The target is an anti-sigma factor antagonist from Streptomycetaceae.

Target sequence: MDDGAGPAPRDLCIAHTVHPGAYLLTLHGTADAHTTEGLEDDFGYATAYGPRLVVDLSALTHGDETLLGLLVHARRFHDVELVGPLTPRFQRRLETAGVTAWFTVHPTLAAALNR

Starting minibinder sequence: MTFEEFRKRLLEKAKELGVDVDLSPVIDALEDVWDEIEEASEGTEEEVEFFLRLGIYLAVMGEEEEEESSEEKRERYRKKIERILKLPKRLKSQ

Structure prediction before any mutation:
């Protein structure tokens, strides 16, 4: 295993917050195959609560294909908007998957919640 | 509302969303815990819509199974629904 990205802990934290007109999921840390187990349930609840999902990725240090898949899947149900900045790698994942137009990326949480 | 009315609405919503997966296992799971769902809904349309979307979400996410039988899917969905029914009814800003 190559440890060139630094010594940061490989944890993922997720918080749920209900706002008027939006369900907010806040992800902090690293989303990879080790840490994304169970994240389907968090997205399932948020998607079921609906109808507008805001996912704050501004504190996400790494996002993987599992997270991308969850975002794409949730987008089938209703609006999904993101709070950035996204890491360059995760931005590239969206571009490579051809789904960048599916997600508005807000520069701040306040901008996302005031829509 | 009756479970039969709920099932009809779930099938209609799945068509509306363009969902083309076998919904029978999740429908059976929802029926297994219908009394708890009805109590949690308290007759509000918002809570009914929550469980309609949840059921469809679970069925779509569960489609990647290779050797999972309908009975195994039903049990897995039932457990997930039961876990969600135990969560606080309203999440607050934190």
């Amino acid at each position: 295993m190559d440890d060139g990205a630094g010594p940061a802990p490989r944890d993922l934290c997720i918080a749920h917050t209900v706002h008027p007109g939006a369900y907010l999921l806040t992800l902090h840390g690293t989303a990879d195959a080790h840490t994304t187990e169970g994240l389907e349930d968090d997205f399932g609840y948020a998607t079921a609560y609906g109808p507008r999902l805001v996912v704050d990725l501004s504190a996400l240090t790494h996002g993987d294909e599992t997270l991308l898949g969850l975002l794409v899947h949730a987008r089938r149900f209703h609006d999904v908007e993101l709070v950035g900045p996204l890491t360059p790698r995760f931005q590239r994942r969206l571009e490579t998957a051809g789904v960048t137009a599916w997600f508005t990326v807000h520069p701040t949480l306040a901008a996302a919640l005031n829509r | 509302m009756t479970f039969e009315e709920f099932r009809k609405r779930l099938l209609e919503k799945a068509k509306e969303l363009g969902v083309d997966v076998d919904l029978s296992p999740v429908i059976d799971a929802l029926e297994d815990v219908w009394d708890e769902i009805e109590e949690a809904s308290e007759g509000t349309e918002e809570e009914v819509e929550f469980f309609l979307r949840l059921g469809i979400y679970l069925a779509v996410m569960g489609e990647e199974e290779e050797e999972e039988s309908s009975e195994e899917k039903r049990e897995r969905y039932r457990k997930k629904i039961e876990r969600i029914l135990k969560l606080p009814k309203r999440l607050k800003s934190q």

All structures here were computed rather than measured, and every statement about binding rests on a prediction of interface quality.

The first design combined L17I and F50M, and predicted affinity decreased sharply. The binder's Leu17 had rested against target Phe77, while Phe50, in binder helix 3, had met target Tyr45, Ala48 and Tyr49. The variant could not be placed reliably. Methionine may have been a poor substitute for a ring between two tyrosines, but the swaps were not separated.

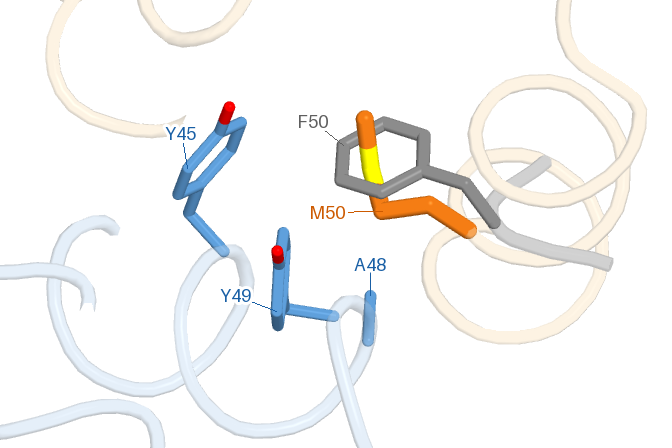
F50M beside target Tyr45, Ala48 and Tyr49, with the old side chain gray, the new one orange and target residues blue. These views use one predicted model apiece and draw its polar contacts as dashes; only those that persist from model to model count as bonds in the text.

R53P with Q94Y scored far below the start. Binder Arg53 had hydrogen-bonded to the backbone of target Ala48 and Tyr49, whereas Gln94 had no lasting contact. Proline cannot donate such bonds and disrupts helices, making it the likelier reason that no dependable complex emerged.

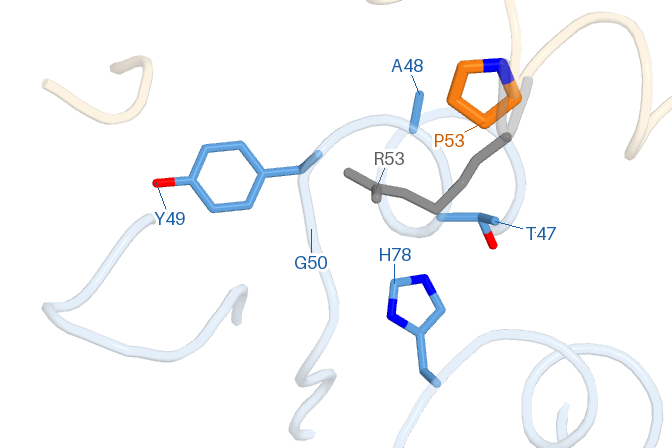
R53P near target Ala48 and Tyr49.

Pairing L17T with Y57N was predicted to be severely damaging. Tyr57, in binder helix 3, had touched target Phe43, Gly44, Thr47, His73 and Phe77 and hydrogen-bonded to the Glu40 backbone. Asparagine probably lacked the reach to fill that space, and threonine offered Phe77 less nonpolar surface. The binding mode became uncertain.

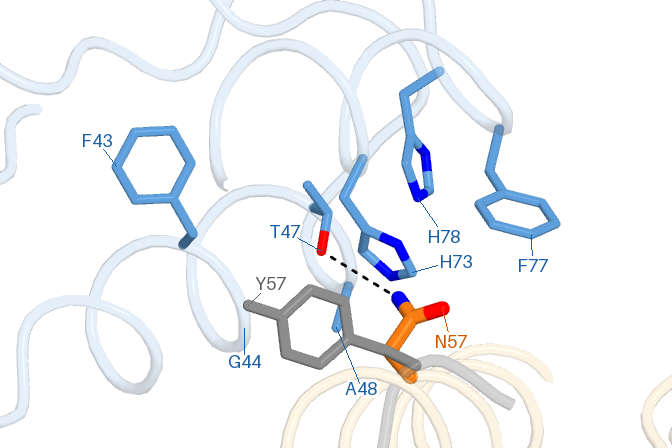
Y57N among target Phe43, Gly44, Thr47, His73 and Phe77.

Predicted affinity also fell steeply with V19T and F50L, leaving no trustworthy placement. Val19, in a binder loop, had only grazed target Arg76, so losing the Phe50 ring seemed the more plausible cause.

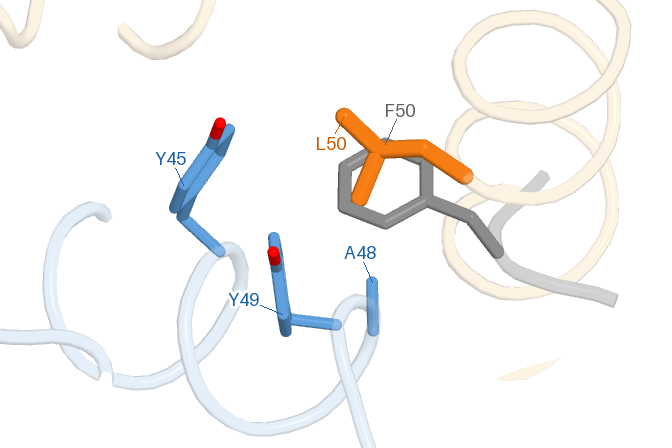
F50L beside target Tyr45, Ala48 and Tyr49.

The design carrying L17H and R53K scored far below the start, with its position unresolved. Lysine kept the charge of binder Arg53 but lacked the branched guanidinium group that can bridge two backbone carbonyls. Histidine's greater polarity near target Phe77 may also have contributed.

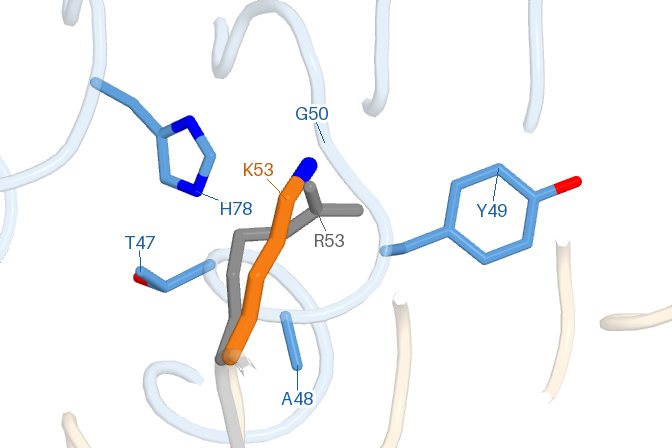
R53K near target Ala48 and Tyr49.

V60L and R83F together were predicted to be highly damaging. Binder Val60 had lain against target His73, and Arg83, in helix 4, had formed a salt bridge with target Asp41. Phenylalanine could not pair with that acid, and leucine may have crowded the histidine. No convincing complex was found.

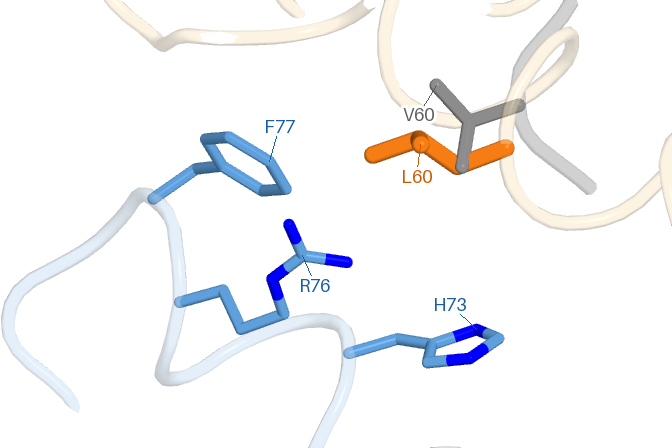
V60L near target His73, Arg76 and Phe77.

With R53L and V60I, predicted affinity dropped heavily and docking was again unreliable. Leucine could not reproduce the arginine's hydrogen bonds to the target backbone, while isoleucine added bulk where valine had met target His73.

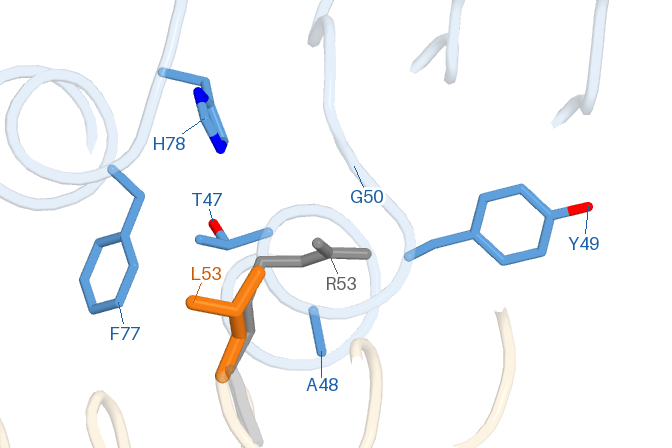
R53L, laid onto the earlier pose, near target Ala48 and Tyr49.

L54M with K92L was predicted to be tolerated, scoring about level with the start, which remained the best design so far. Binder Met54 touched target Ala48 more lightly than leucine had. Leu92 brushed target His16, Val18 and Tyr45 where lysine had made no regular contact, and binder Arg53 reached target Phe77. These small changes may have been unimportant or offset one another.

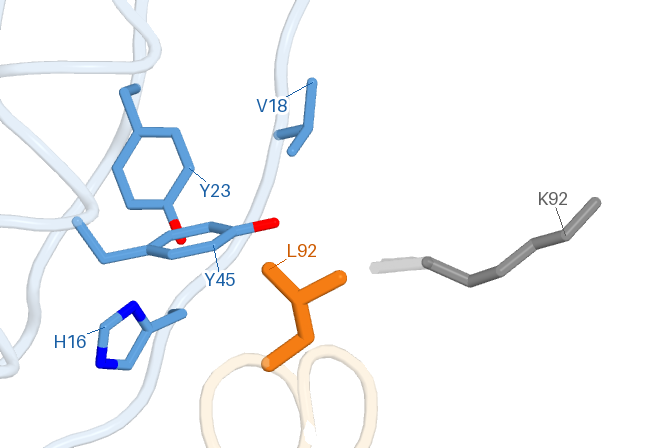
K92L near target His16, Val18 and Tyr45, with the old binder laid onto the new pose.

The combination of I56L and P88K was predicted to be strongly advantageous. In binder helix 4, Lys88 lay along target Tyr45, which proline had only skimmed. Its long aliphatic stem suited an aromatic face, and removing proline may have steadied the helix. In helix 3, Leu56 touched target Phe77 less than isoleucine had.

Elsewhere, binder Val60 gained target Arg76 and Phe77, and Ile84 gained Asp41. Binder Leu17 loosened from Phe77, and Tyr57 lost its Phe43 contact and Glu40 hydrogen bond. Neither swap could be credited alone, and both were carried forward in the best design so far.

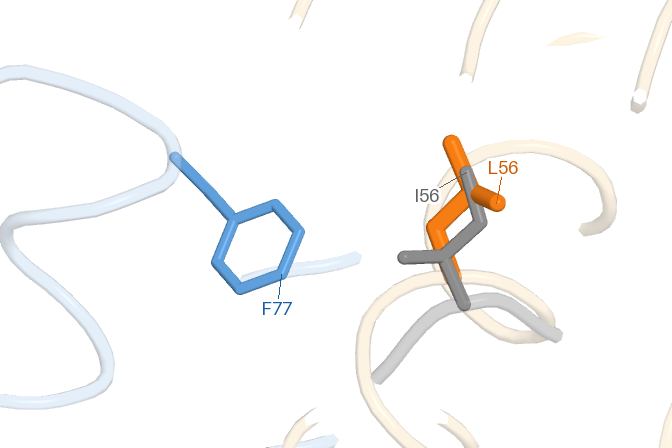
I56L beside target Phe77.

On this background, L17F and F50Q greatly decreased predicted affinity. Binder Phe17 restored close contact with target Phe77, but Gln50 kept only Ala48 and Tyr49, and Val60 lost Arg76. Giving up target Tyr45 and putting a polar amide in an aromatic patch probably outweighed any gain.

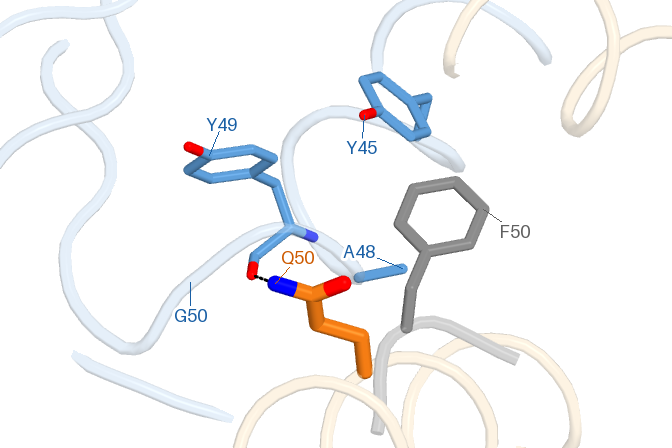
F50Q beside target Tyr45, Ala48 and Tyr49.

F50M with E64K scored below the best design so far. Binder Met50 retained target Tyr45 and Ala48 but lost Tyr49. In a binder loop, Glu64 had hydrogen-bonded to target His73, which Lys64 hardly reached. Either loss could have mattered.

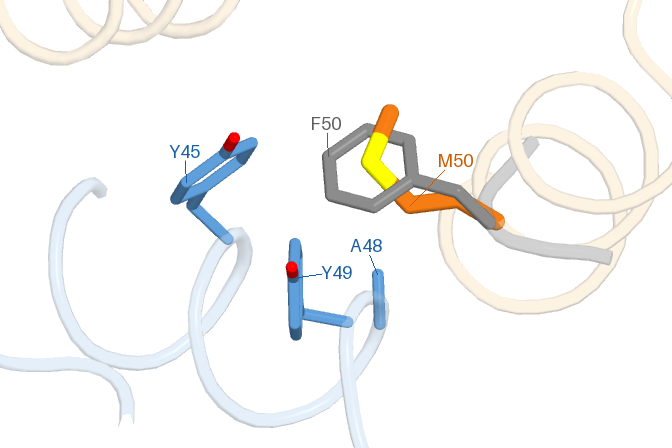
F50M beside target Tyr45, Ala48 and Tyr49.

A large decrease in predicted affinity followed F50Y and L91R. Leu91, in binder helix 4, had nestled against target His16 and Tyr45, where arginine would introduce a charge. Tyrosine kept the ring at binder position 50 but added a hydroxyl that may not have fitted. The model gave no secure placement to distinguish these explanations.

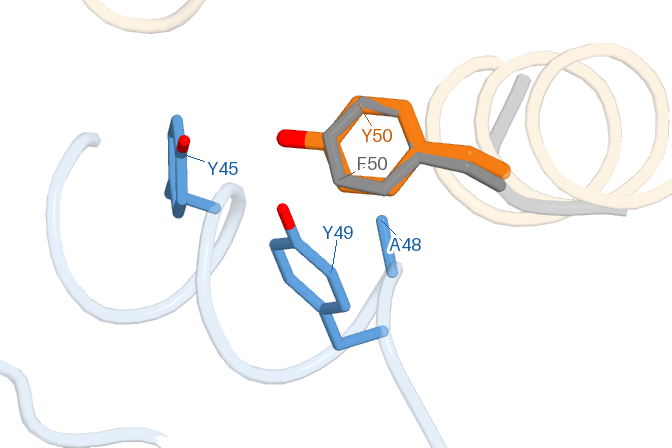
F50Y beside target Tyr45, Ala48 and Tyr49.

E49D plus K88F was predicted to be damaging. Binder residue 49 still just grazed target Ala48, and Phe88 met target Tyr45 as lysine had. The contacts did not explain the decline.

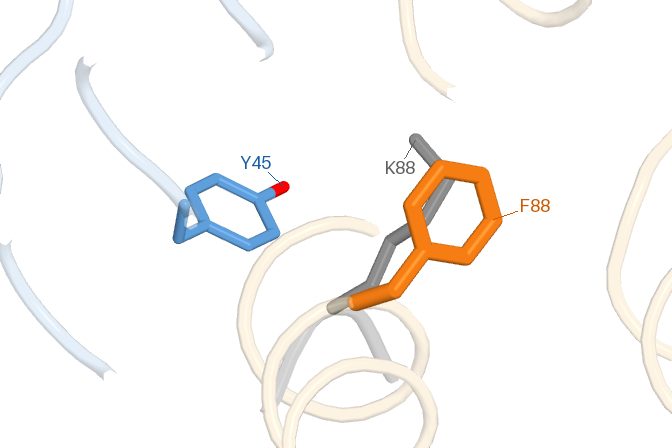
K88F beside target Tyr45.

The F50L and R53M design scored far below the best design so far. Binder Leu50 left target Tyr45, keeping Ala48 and Tyr49 and adding Gly50 and Pro51. Met53 lay against target Phe77 and His78, without the arginine's hydrogen bonds. The new nonpolar contacts apparently failed to replace the old ones.

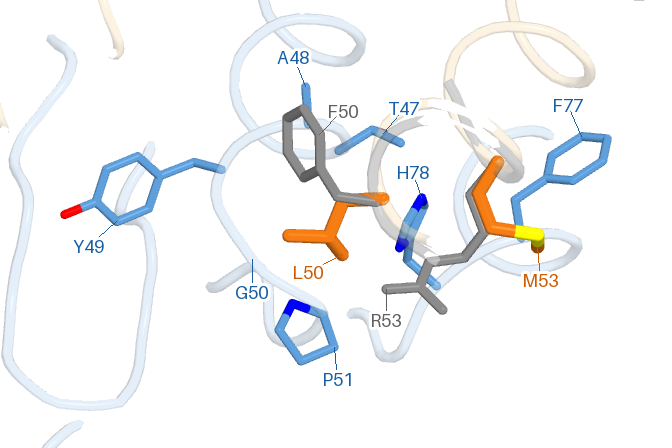
F50L and R53M near target Ala48, Tyr49, Phe77 and His78, with the old binder laid onto the new pose.

Predicted affinity increased with V60G and K80M. Binder Val60 had pressed against target Arg76 and Phe77, whereas glycine only skimmed those residues and His73. In helix 4, Met80 exchanged the lysine's salt bridge to target Glu40 for nonpolar contact with the same residue.

Binder Val19 gained target Phe77, and Arg53 gained Gly50 and a hydrogen bond from its own backbone to His78, while Tyr57 lost Phe77 and Met61 lost Glu40. Removing the valine side chain may have let the binder settle differently, although neither swap was tested alone. Both were kept, making this the best design so far.

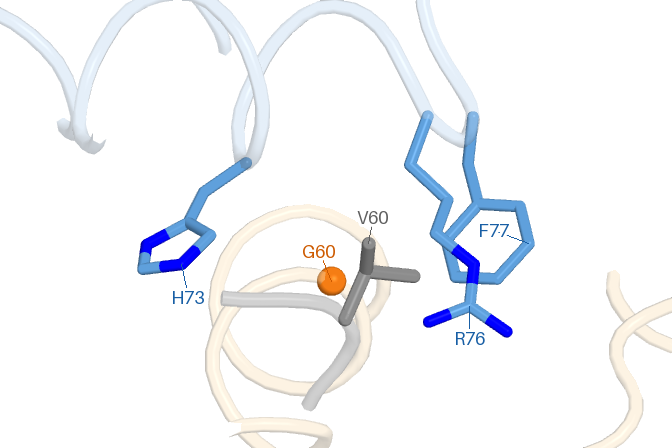
V60G near target His73, Arg76 and Phe77, with the old binder laid onto the new pose.

Adding F50Y and I84W was predicted to be very damaging, and no reliable complex resulted. Ile84, in binder helix 4, had fitted against target Asp41, Gly44 and Tyr45. Tryptophan may have been too large there, but F50Y had already appeared in another poorly scoring pair.

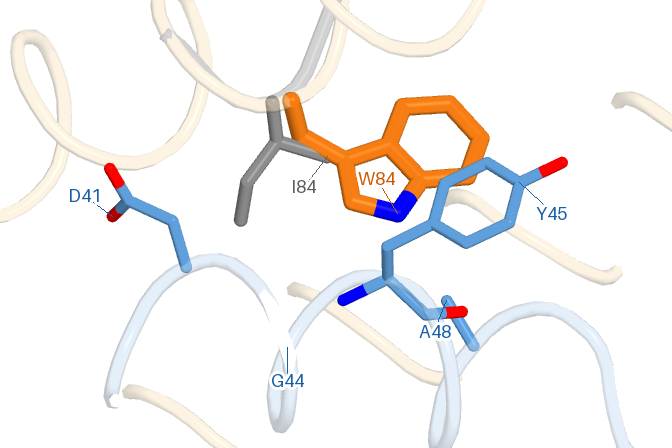
I84W, laid onto the earlier pose, near target Asp41, Gly44 and Tyr45.

L54V with Y57E lowered predicted affinity substantially. Binder Val54 kept target Ala48 but lost Gly44. Tyr57, by now hydrogen-bonded to the target Glu40 backbone again, had also touched Phe43, Gly44, Thr47 and Ala74. Glutamate abandoned all of these for a hydrogen bond and contact with target His78, and the recent gains at binder Val19 and Arg53 disappeared. As with asparagine, a smaller polar residue seemed unable to fill the tyrosine's place.

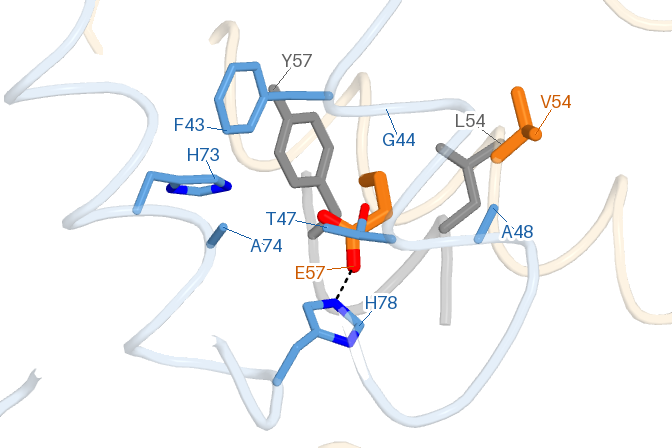
Y57E and L54V near target Phe43, Gly44, Thr47, Ala48 and His78.

V19Y and E64S scored below the best design so far. Binder Tyr19 added target Arg76 to the valine's Phe77 contact, but Ser64 lost the glutamate's contact with His73. Binder Leu56 gained Phe77 and Tyr57 shifted from Ala74 toward His73, while Arg53 lost its His78 hydrogen bond and Ile84 lost Tyr45. Gains at the edge may have come at the expense of central contacts.

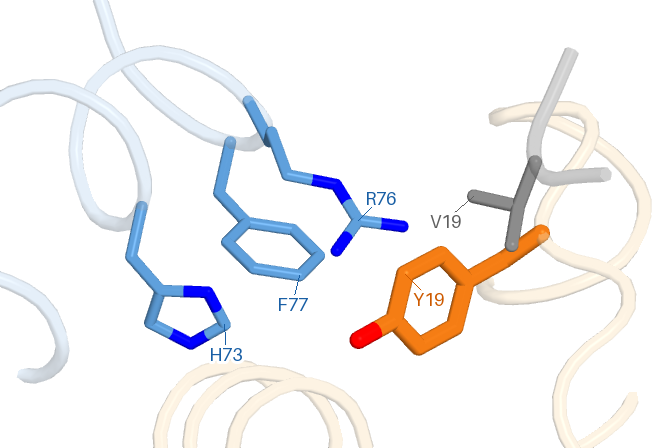
V19Y near target Arg76 and Phe77.

The best design overall carried I56L, V60G, K80M and P88K. It scored far above the start and had a confidently predicted interface.

Final sequence: MTFEEFRKRLLEKAKELGVDVDLSPVIDALEDVWDEIEEASEGTEEEVEFFLRLGLYLAGMGEEEEEESSEEKRERYRKMIERILKLKKRLKSQ

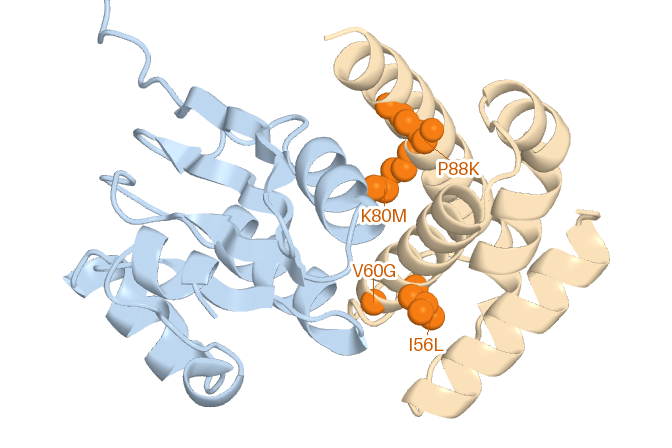
The final complex, with the target pale blue, the binder pale orange and side chains changed from the start as orange spheres.

For this target, the predictions favored a core built on binder helix 3: phenylalanine at 50 against target Tyr45, Ala48 and Tyr49, arginine at 53 bonding to the backbone of Ala48 and Tyr49, and tyrosine at 57 reaching across Phe43, Gly44 and Thr47 to the Glu40 backbone. Every design replacing one of these scored lower, though each carried a second swap.

On helix 4, the favored arrangement surrounded target Tyr45 with the aliphatic surfaces of Ile84, Leu87, Lys88 and Leu91, and met the acidic Glu40 and Asp41 with Arg83. Met80 could lie against Glu40 without a charge. Near target His73, Arg76 and Phe77, the best model had a small Gly60, with binder Met61 and Glu64 against the histidine, Asp20 paired with the arginine and Val19 on the phenylalanine.

With the caution that all swaps came in pairs, the predictions argued against proline within the contacting helices, extra bulk at binder positions 60 and 84, a charge at 91, and trading the core's rings and hydrogen bonds for new contacts at the margins.